Q: The target is a spore coat protein from Bacillales: MGEKEQDKIKIDDSLNNLESILKTIYETQNKAKLVIFKGILHETIPIVLFTTTTYEPYLAYGTTSSSQTEFRTRFFRIEDIVNKLVYLSLLCPMDVEGNYLDTMRIPYRLEKTKIIVSASLQNFCSVQCIDPKLVNRLSINIGDKW

The starting minibinder is: SFERRVVRAVRRFLRRFMGRDDEDAAYASSWFRVRRSSDDDDDDVLVTIEVTTEDEDGNETTEIIYISDDDDD

Predicted complex (target, then binder):
């Protein structure tokens, strides 16, 4: 039947569903820049992107400029989406004391960096959003004298 | 439409975490996977939204929302 054949013909896998999702996240971040939301909305929605081929988190590597410490992360902020490319800034996972922690779990804190990478939206099949309150979360004084 | 339903679901999740004055122990994550769930039949594209919340004791709960393209809009 001709319509079944037409229904089976897909325009790209997903029909831009991931693109729409990522754009929605990006647009929500941008609302926080509005003066009426200053100090009210979080400015960063951390994300984890999963690759189409392995279903593993996309990983990026960075180096802190102050200490030359290498880190790797699966956590990003969307900085821009242009022509099916997503531009991502790296978020460095930190422990409660503010030290880099290479972990498979959701960290206590995510620290925003100036390191930006780009990737094709076609590389990803899913996205995970992390609680924005973790971004630049204040350290806990575990060693506090009191 | 299917795309609009997906976007609406994502916005609802994001509203849950943006600008909320809630408990500090809440970690929320969600992910969206677009899959082709069929071969030749009138199959739908399935989008899965998983929302994970972690309380202050480290207990995780995950809510899964399925959005399918089972009806043409």

A: Every structure and outcome here is a computed prediction, not a laboratory measurement.

Q: Binder Val34, on the first strand, packs against target Ser14 and Asn17 and pairs its backbone with Cys125. What does Val34Lys do?

A: The modelled interaction gets much weaker, with no reliable pose. A long, charged side chain probably fits poorly there. The starting design remains the incumbent.

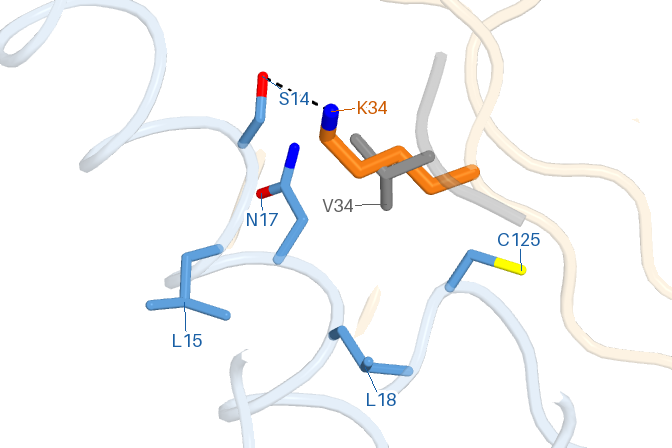
Val34Lys near target Ser14, Asn17 and Cys125, with the old side chain gray, the new one orange and target residues blue. Only one of the repeated predictions is pictured each time, with dashes for its possible hydrogen bonds; only those that persist from model to model count as bonds in the text.

Q: What about Glu3Asn, Phe13Asn, Ala28Leu and Ser30Gln together? Glu3 hydrogen-bonds to target Ser20, Phe13 has no lasting contact, and Ala28 and Ser30 pair backbones with target Asp131 and Cys129.

A: The predicted effect is negative. Those bonds survive and Leu28 reaches target Ile106, but the binder shifts and its Leu14 leaves target Thr24 and Ile45. No single mutation can be blamed.

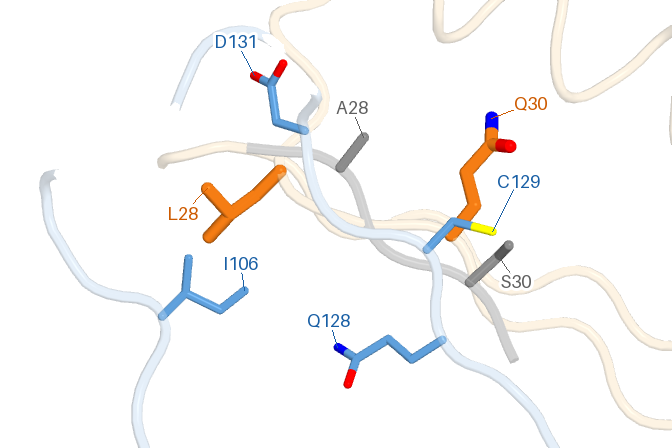
Ala28Leu and Ser30Gln with target Ile106, Cys129 and Asp131.

Q: And Val10Ser? This helix valine rests on target Ile21 and Thr24.

A: It weakens the modelled interaction, and the pose becomes uncertain. Small, polar serine presumably covers the hydrophobic Ile21 poorly.

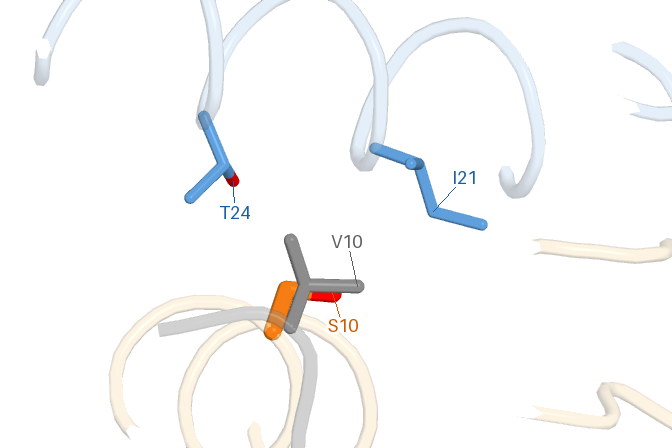
Val10Ser with target Ile21 and Thr24.

Q: How does Ser30Ile fare, where the strand pairs with target Cys129?

A: The modelled interaction gets much stronger, making this the incumbent. The pairing stays, and binder Trp31 gains a hydrogen bond to target Ser126. Beta-branched isoleucine favors strands, so it may steady the paired backbone.

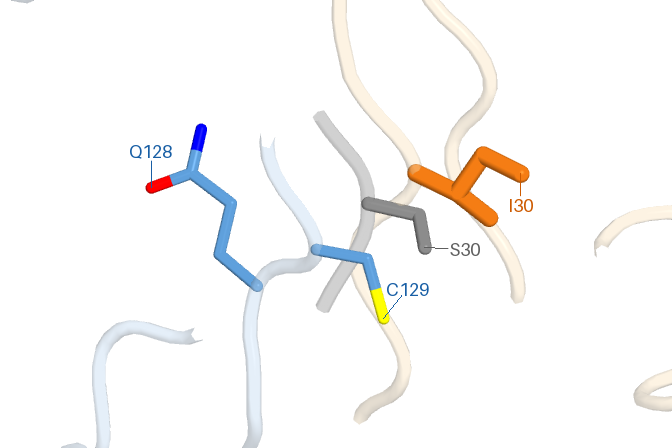
Ser30Ile with target Gln128 and Cys129.

Q: Binder Ser38 sits in a loop without steady target contact. What of Ser38Gly?

A: Its predicted effect is negative. Glycine makes no steady contact either, and the small rearrangements elsewhere offer no clear explanation.

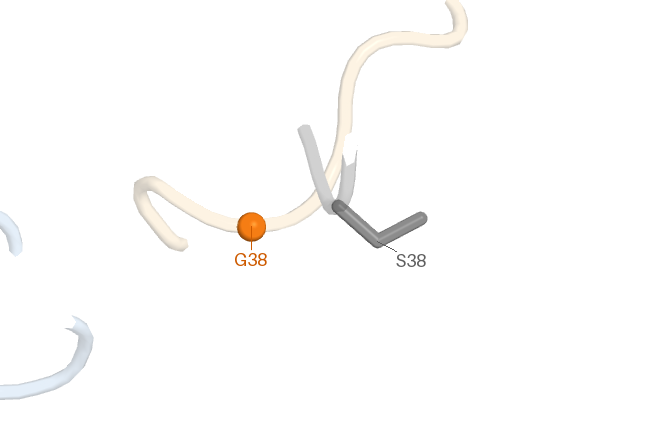
Ser38Gly, with no target residue close enough to draw.

Q: Helix residue Phe17 lies against target Cys129, Ile130, Asp131 and Pro132. What happens with Phe17Leu?

A: The modelled interaction is about the same, so Phe17 stays. Leucine still touches Cys129 and Pro132, suggesting that a smaller hydrophobic group suffices.

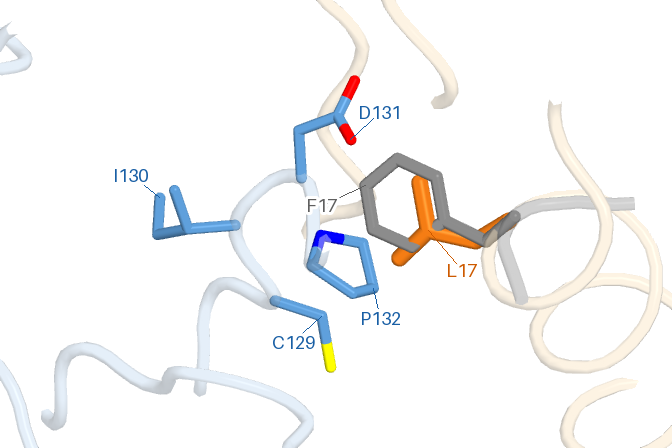
Phe17Leu with target Cys129, Ile130, Asp131 and Pro132.

Q: What does Ile30Gln do, at the position paired with target Cys129?

A: The predicted effect is strongly negative. Gln30 loses that pairing and only grazes target Asp131, while binder Ala28 unpairs from Asp131 and Phe32 leaves target Ile21. Like serine, polar, unbranched glutamine may support this strand less well than isoleucine.

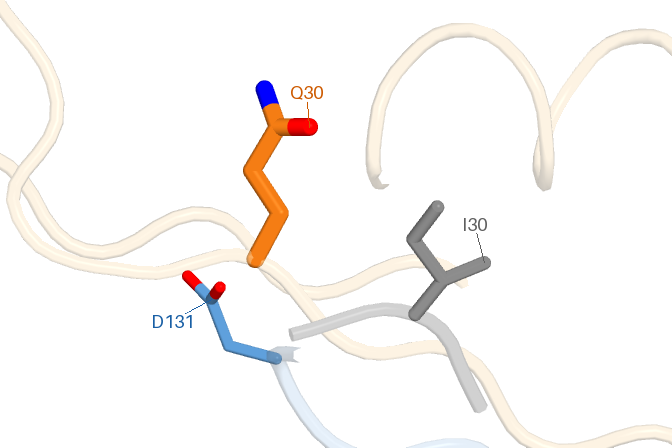
Ile30Gln near target Asp131, with the old binder laid onto the new pose.

Q: Consider Val7Pro, Trp31Glu, Phe32Ser and Arg33Lys. Helix residue Val7 brushes target Ser20 and Thr24. On the strand, Trp31 contacts target Phe50, Ser126 and Gln128, Phe32 contacts Ile21, Val127 and Cys129, and Arg33 touches Ser126.

A: The modelled interaction gets far weaker and the binder moves. Pro7 meets target Ser20, Glu31 Ser126 and Ser32 Asn17, while Lys33 has no stable partner. Lost aromatic packing and a helix-breaking proline are both plausible causes.

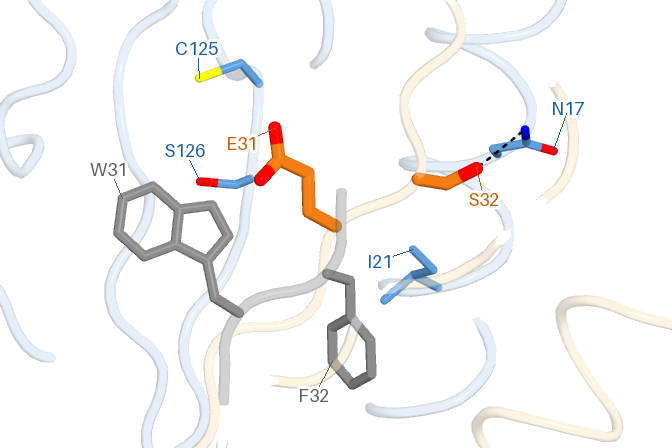
Phe32Ser and Trp31Glu near target Asn17, Ile21 and Ser126, with the old binder laid onto the new pose.

Q: What about Glu3Asn, Met18Arg, Ala25Val and Ala28Met? Glu3 bonds to target Ser20, and Ala28 pairs with target Asp131. In the loop, Met18 touches target Thr28, His42 and Ile45, while Ala25 has no regular partner.

A: The predicted effect is positive, and all four enter the incumbent. Asn3 keeps its bond, Arg18 rests on target Leu41, and the backbones of Val25 and Met28 gain hydrogen bonds to target Lys133 and Asp131. These may secure the strand's beginning, though no mutation is isolated.

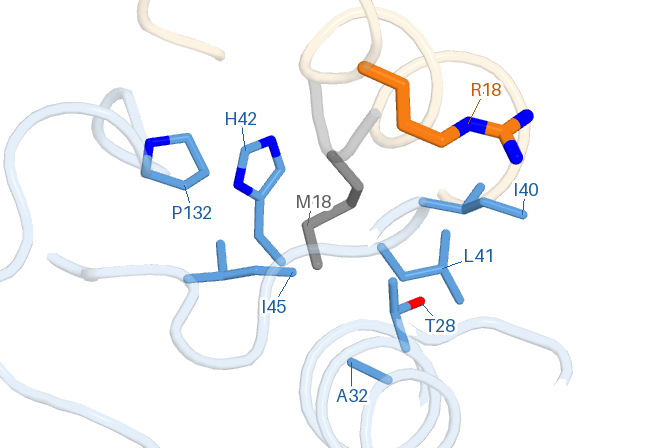
Met18Arg with target Thr28, Leu41, His42 and Ile45.

Q: Now take Arg11Tyr, Leu14Phe, Arg20Lys and Arg36Gln. On the helix, Arg11 forms a salt bridge with target Glu27, near the like-charged Lys31, and Leu14 packs against target Ile25, Thr28 and Cys129. Arg20 grazes target Lys133, and Arg36 has no steady contact.

A: Together they greatly weaken the modelled interaction. The salt bridge disappears, Phe14 meets target His42, Ile45 and Cys129, and Gln36 touches target Cys125. The bulkier ring may displace the helix, since binder Val10 leaves target Ile21, but the other mutations could contribute.

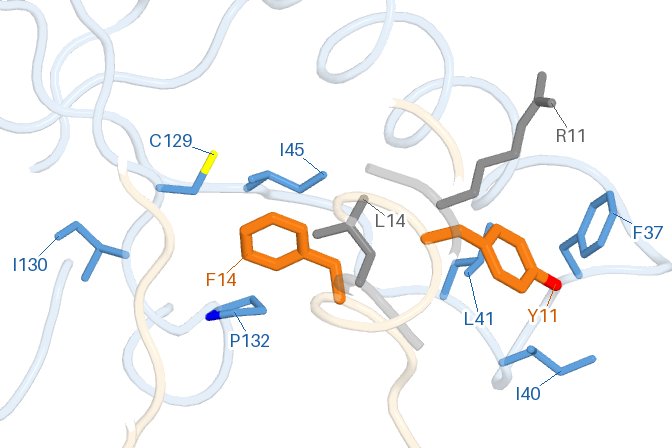
Leu14Phe and Arg11Tyr near target Leu41, Ile45 and Cys129, with the old binder laid onto the new pose.

Q: And Val6Arg, Phe17Tyr, Phe32Tyr and Asp73Leu? Val6 and Phe32 both touch target Ile21, Phe17 covers target Cys129 through Pro132, and the terminal Asp73 has no lasting contact.

A: The predicted effect is strongly negative, and no dependable pose emerges. Adding a charge and hydroxyl groups to a hydrophobic face is probably costly, though their shares are unknown.

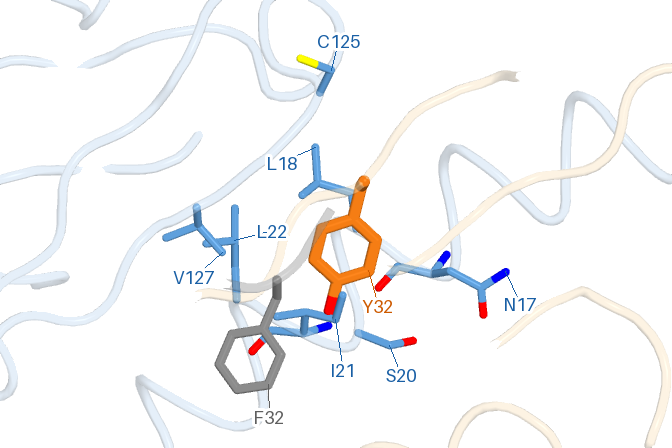
Phe32Tyr near target Leu18, Ile21 and Val127, with the mutant laid onto the earlier pose.

Q: How do Phe17Leu, Met28Ile, Ile30Gln and Glu56Ser fare? Phe17 covers that same stretch, Met28 and Ile30 pair with target Asp131 and Cys129, and loop residue Glu56 has no stable partner.

A: The modelled interaction gets much weaker. The pairings persist, but Leu17 keeps only target Pro132, and binder Val25 and Trp31 lose their hydrogen bonds. Ile30Gln is the leading suspect, given its earlier result alone.

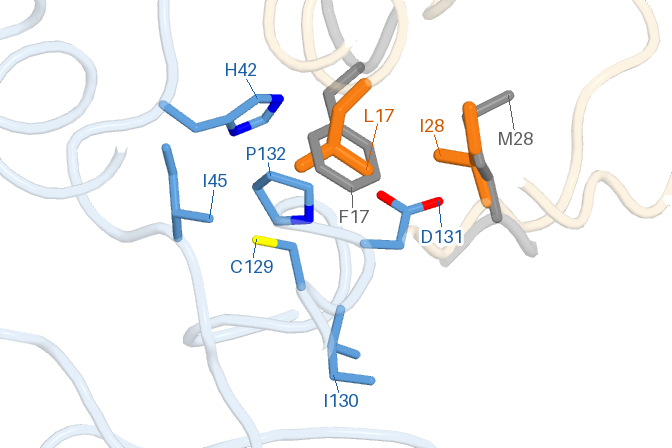
Phe17Leu and Met28Ile with target Cys129, Asp131 and Pro132.

Q: Loop residue Asp43 just brushes target Lys10. What of Asp43Asn?

A: The predicted effect is neutral, and the incumbent stands. Asn43 has no steady contact, so this fringe charge appears to matter little.

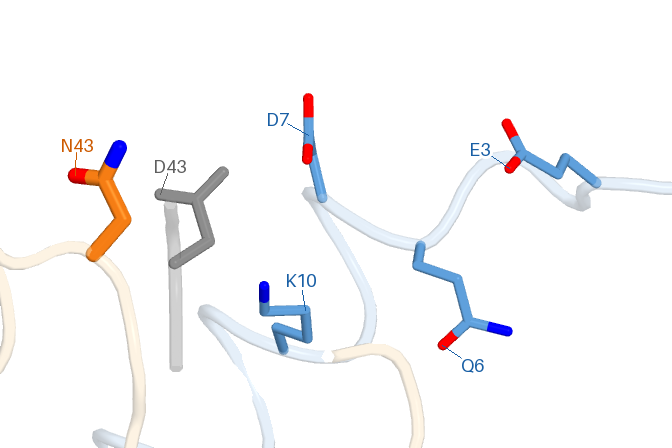
Asp43Asn near target Asp7 and Lys10.

Q: What about Phe17Tyr, Val34Asn, Arg36Phe and Asp43Glu? Phe17 covers target Cys129 through Pro132, and Val34 packs against target Asn17 and Leu18 while pairing with Cys125. Arg36 has no regular partner, and Asp43 grazes target Lys10.

A: The modelled interaction weakens sharply. Tyr17 loses its contacts, Asn34 merely brushes target Ser14, and the strand slips, pairing binder Met28 with target Cys129 instead of Asp131. Added polarity at binder positions 17 and 34 is a likely but unproven cause.

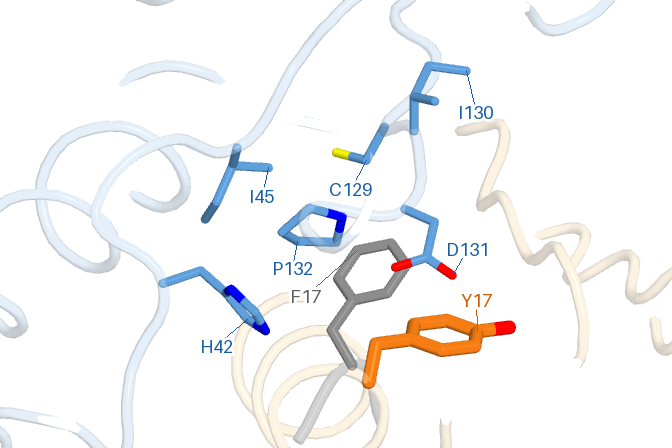
Phe17Tyr with target Cys129, Ile130, Asp131 and Pro132.

Q: And Phe17Leu, Arg36Pro, Asp43Asn and Asp73Asn? Of these, only Phe17 has firm contacts, with target Cys129 through Pro132.

A: The modelled interaction is essentially unchanged, and none is kept. Leu17 again holds target Cys129 and Pro132, while the others make no lasting contact, which probably explains the tolerance.

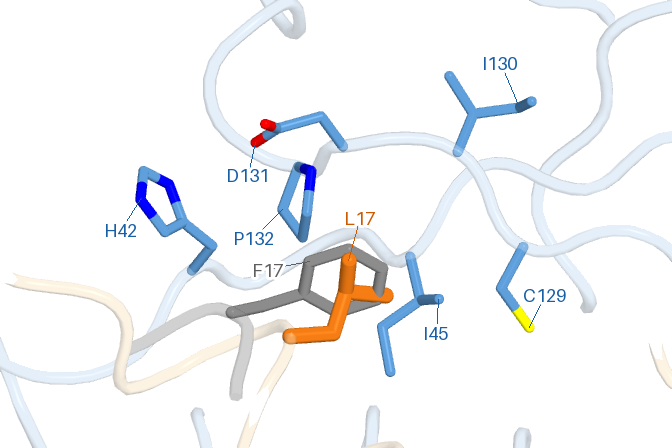
Phe17Leu with target Cys129 and Pro132.

Q: Loop residue Asp39 has no steady target contact. What does Asp39Glu do?

A: Its predicted effect is negligible, so Asp39 stays. Glutamate keeps the charge and likewise finds no partner.

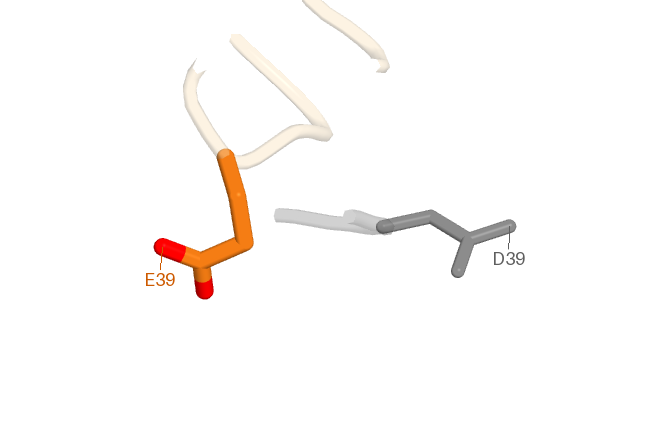
Asp39Glu, with the old binder laid onto the new pose and no target residue close enough to draw.

Q: Strand residue Arg33 rests on target Ser126. What happens with Arg33Glu?

A: The modelled interaction holds level, and the incumbent remains. Glu33 also rests on Ser126, so this contact seems indifferent to the sign of the charge.

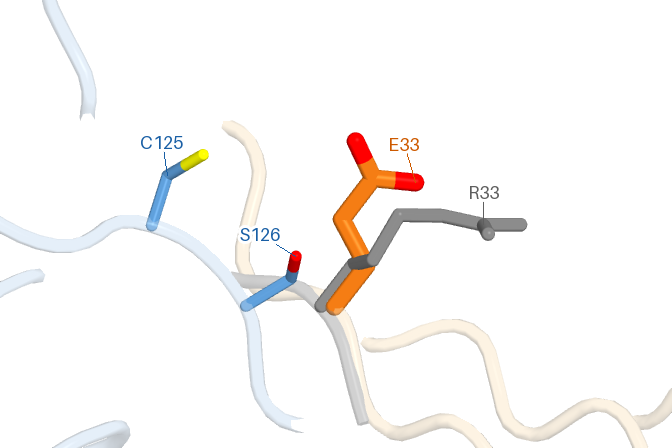
Arg33Glu with target Cys125 and Ser126.

Q: Phe32 packs against target Ile21, Val127 and Cys129, pairing its backbone with Val127. How does Phe32His fare?

A: The modelled interaction gets far weaker. His32 instead hydrogen-bonds to target Ser14 and touches Leu18 and Cys125, as the strand slides out of register. The smaller, polar ring probably suits the original hydrophobic site poorly.

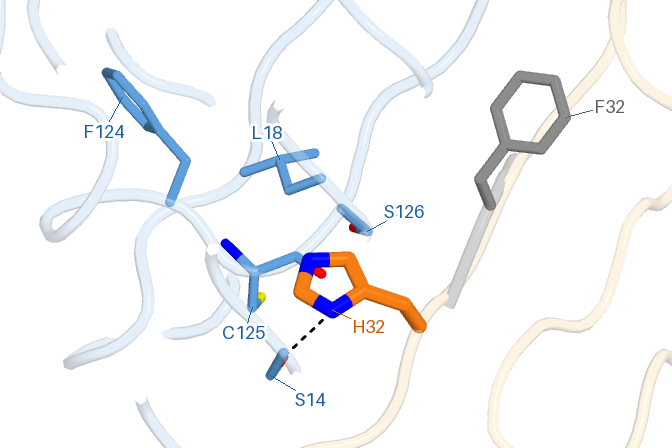
Phe32His near target Ser14, Leu18 and Cys125, with the old binder laid onto the new pose.

Q: Which design is best overall?

A: The incumbent, carrying Glu3Asn, Met18Arg, Ala25Val, Ala28Met and Ser30Ile, has a confidently predicted interface and a much stronger modelled interaction than the start: SFNRRVVRAVRRFLRRFRGRDDEDVAYMSIWFRVRRSSDDDDDDVLVTIEVTTEDEDGNETTEIIYISDDDDD

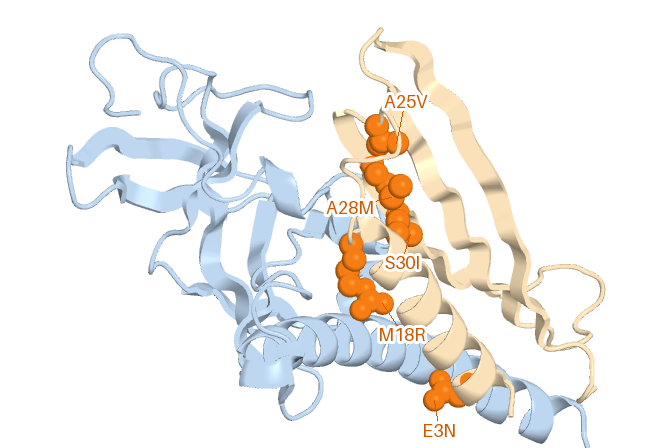
The final complex, with the target pale blue, the binder pale orange and side chains that differ from the start as orange spheres.

Q: What does this target want from a binder?

A: The predictions favor a strand whose positions 28, 30, 32 and 34 pair with target Asp131, Cys129, Val127 and Cys125. They favor beta-branched isoleucine at binder position 30, phenylalanine at 32 and valine at 34. Alongside, a helix covers target Ile21, Ile25 and Pro132 with hydrophobic side chains: valine at 10, and phenylalanine or leucine at 17.

Binder Val6, Leu14, Trp31 and the Arg11 salt bridge also look worth keeping, though they change only in groups. Position 33 accepts either charge, and loop positions 39 and 43 tolerate conservative swaps, although glycine at 38 is disfavored. Above all, the predictions argue against polar or charged replacements at binder positions 10, 30, 32 and 34, and against changes that shift the strand's register.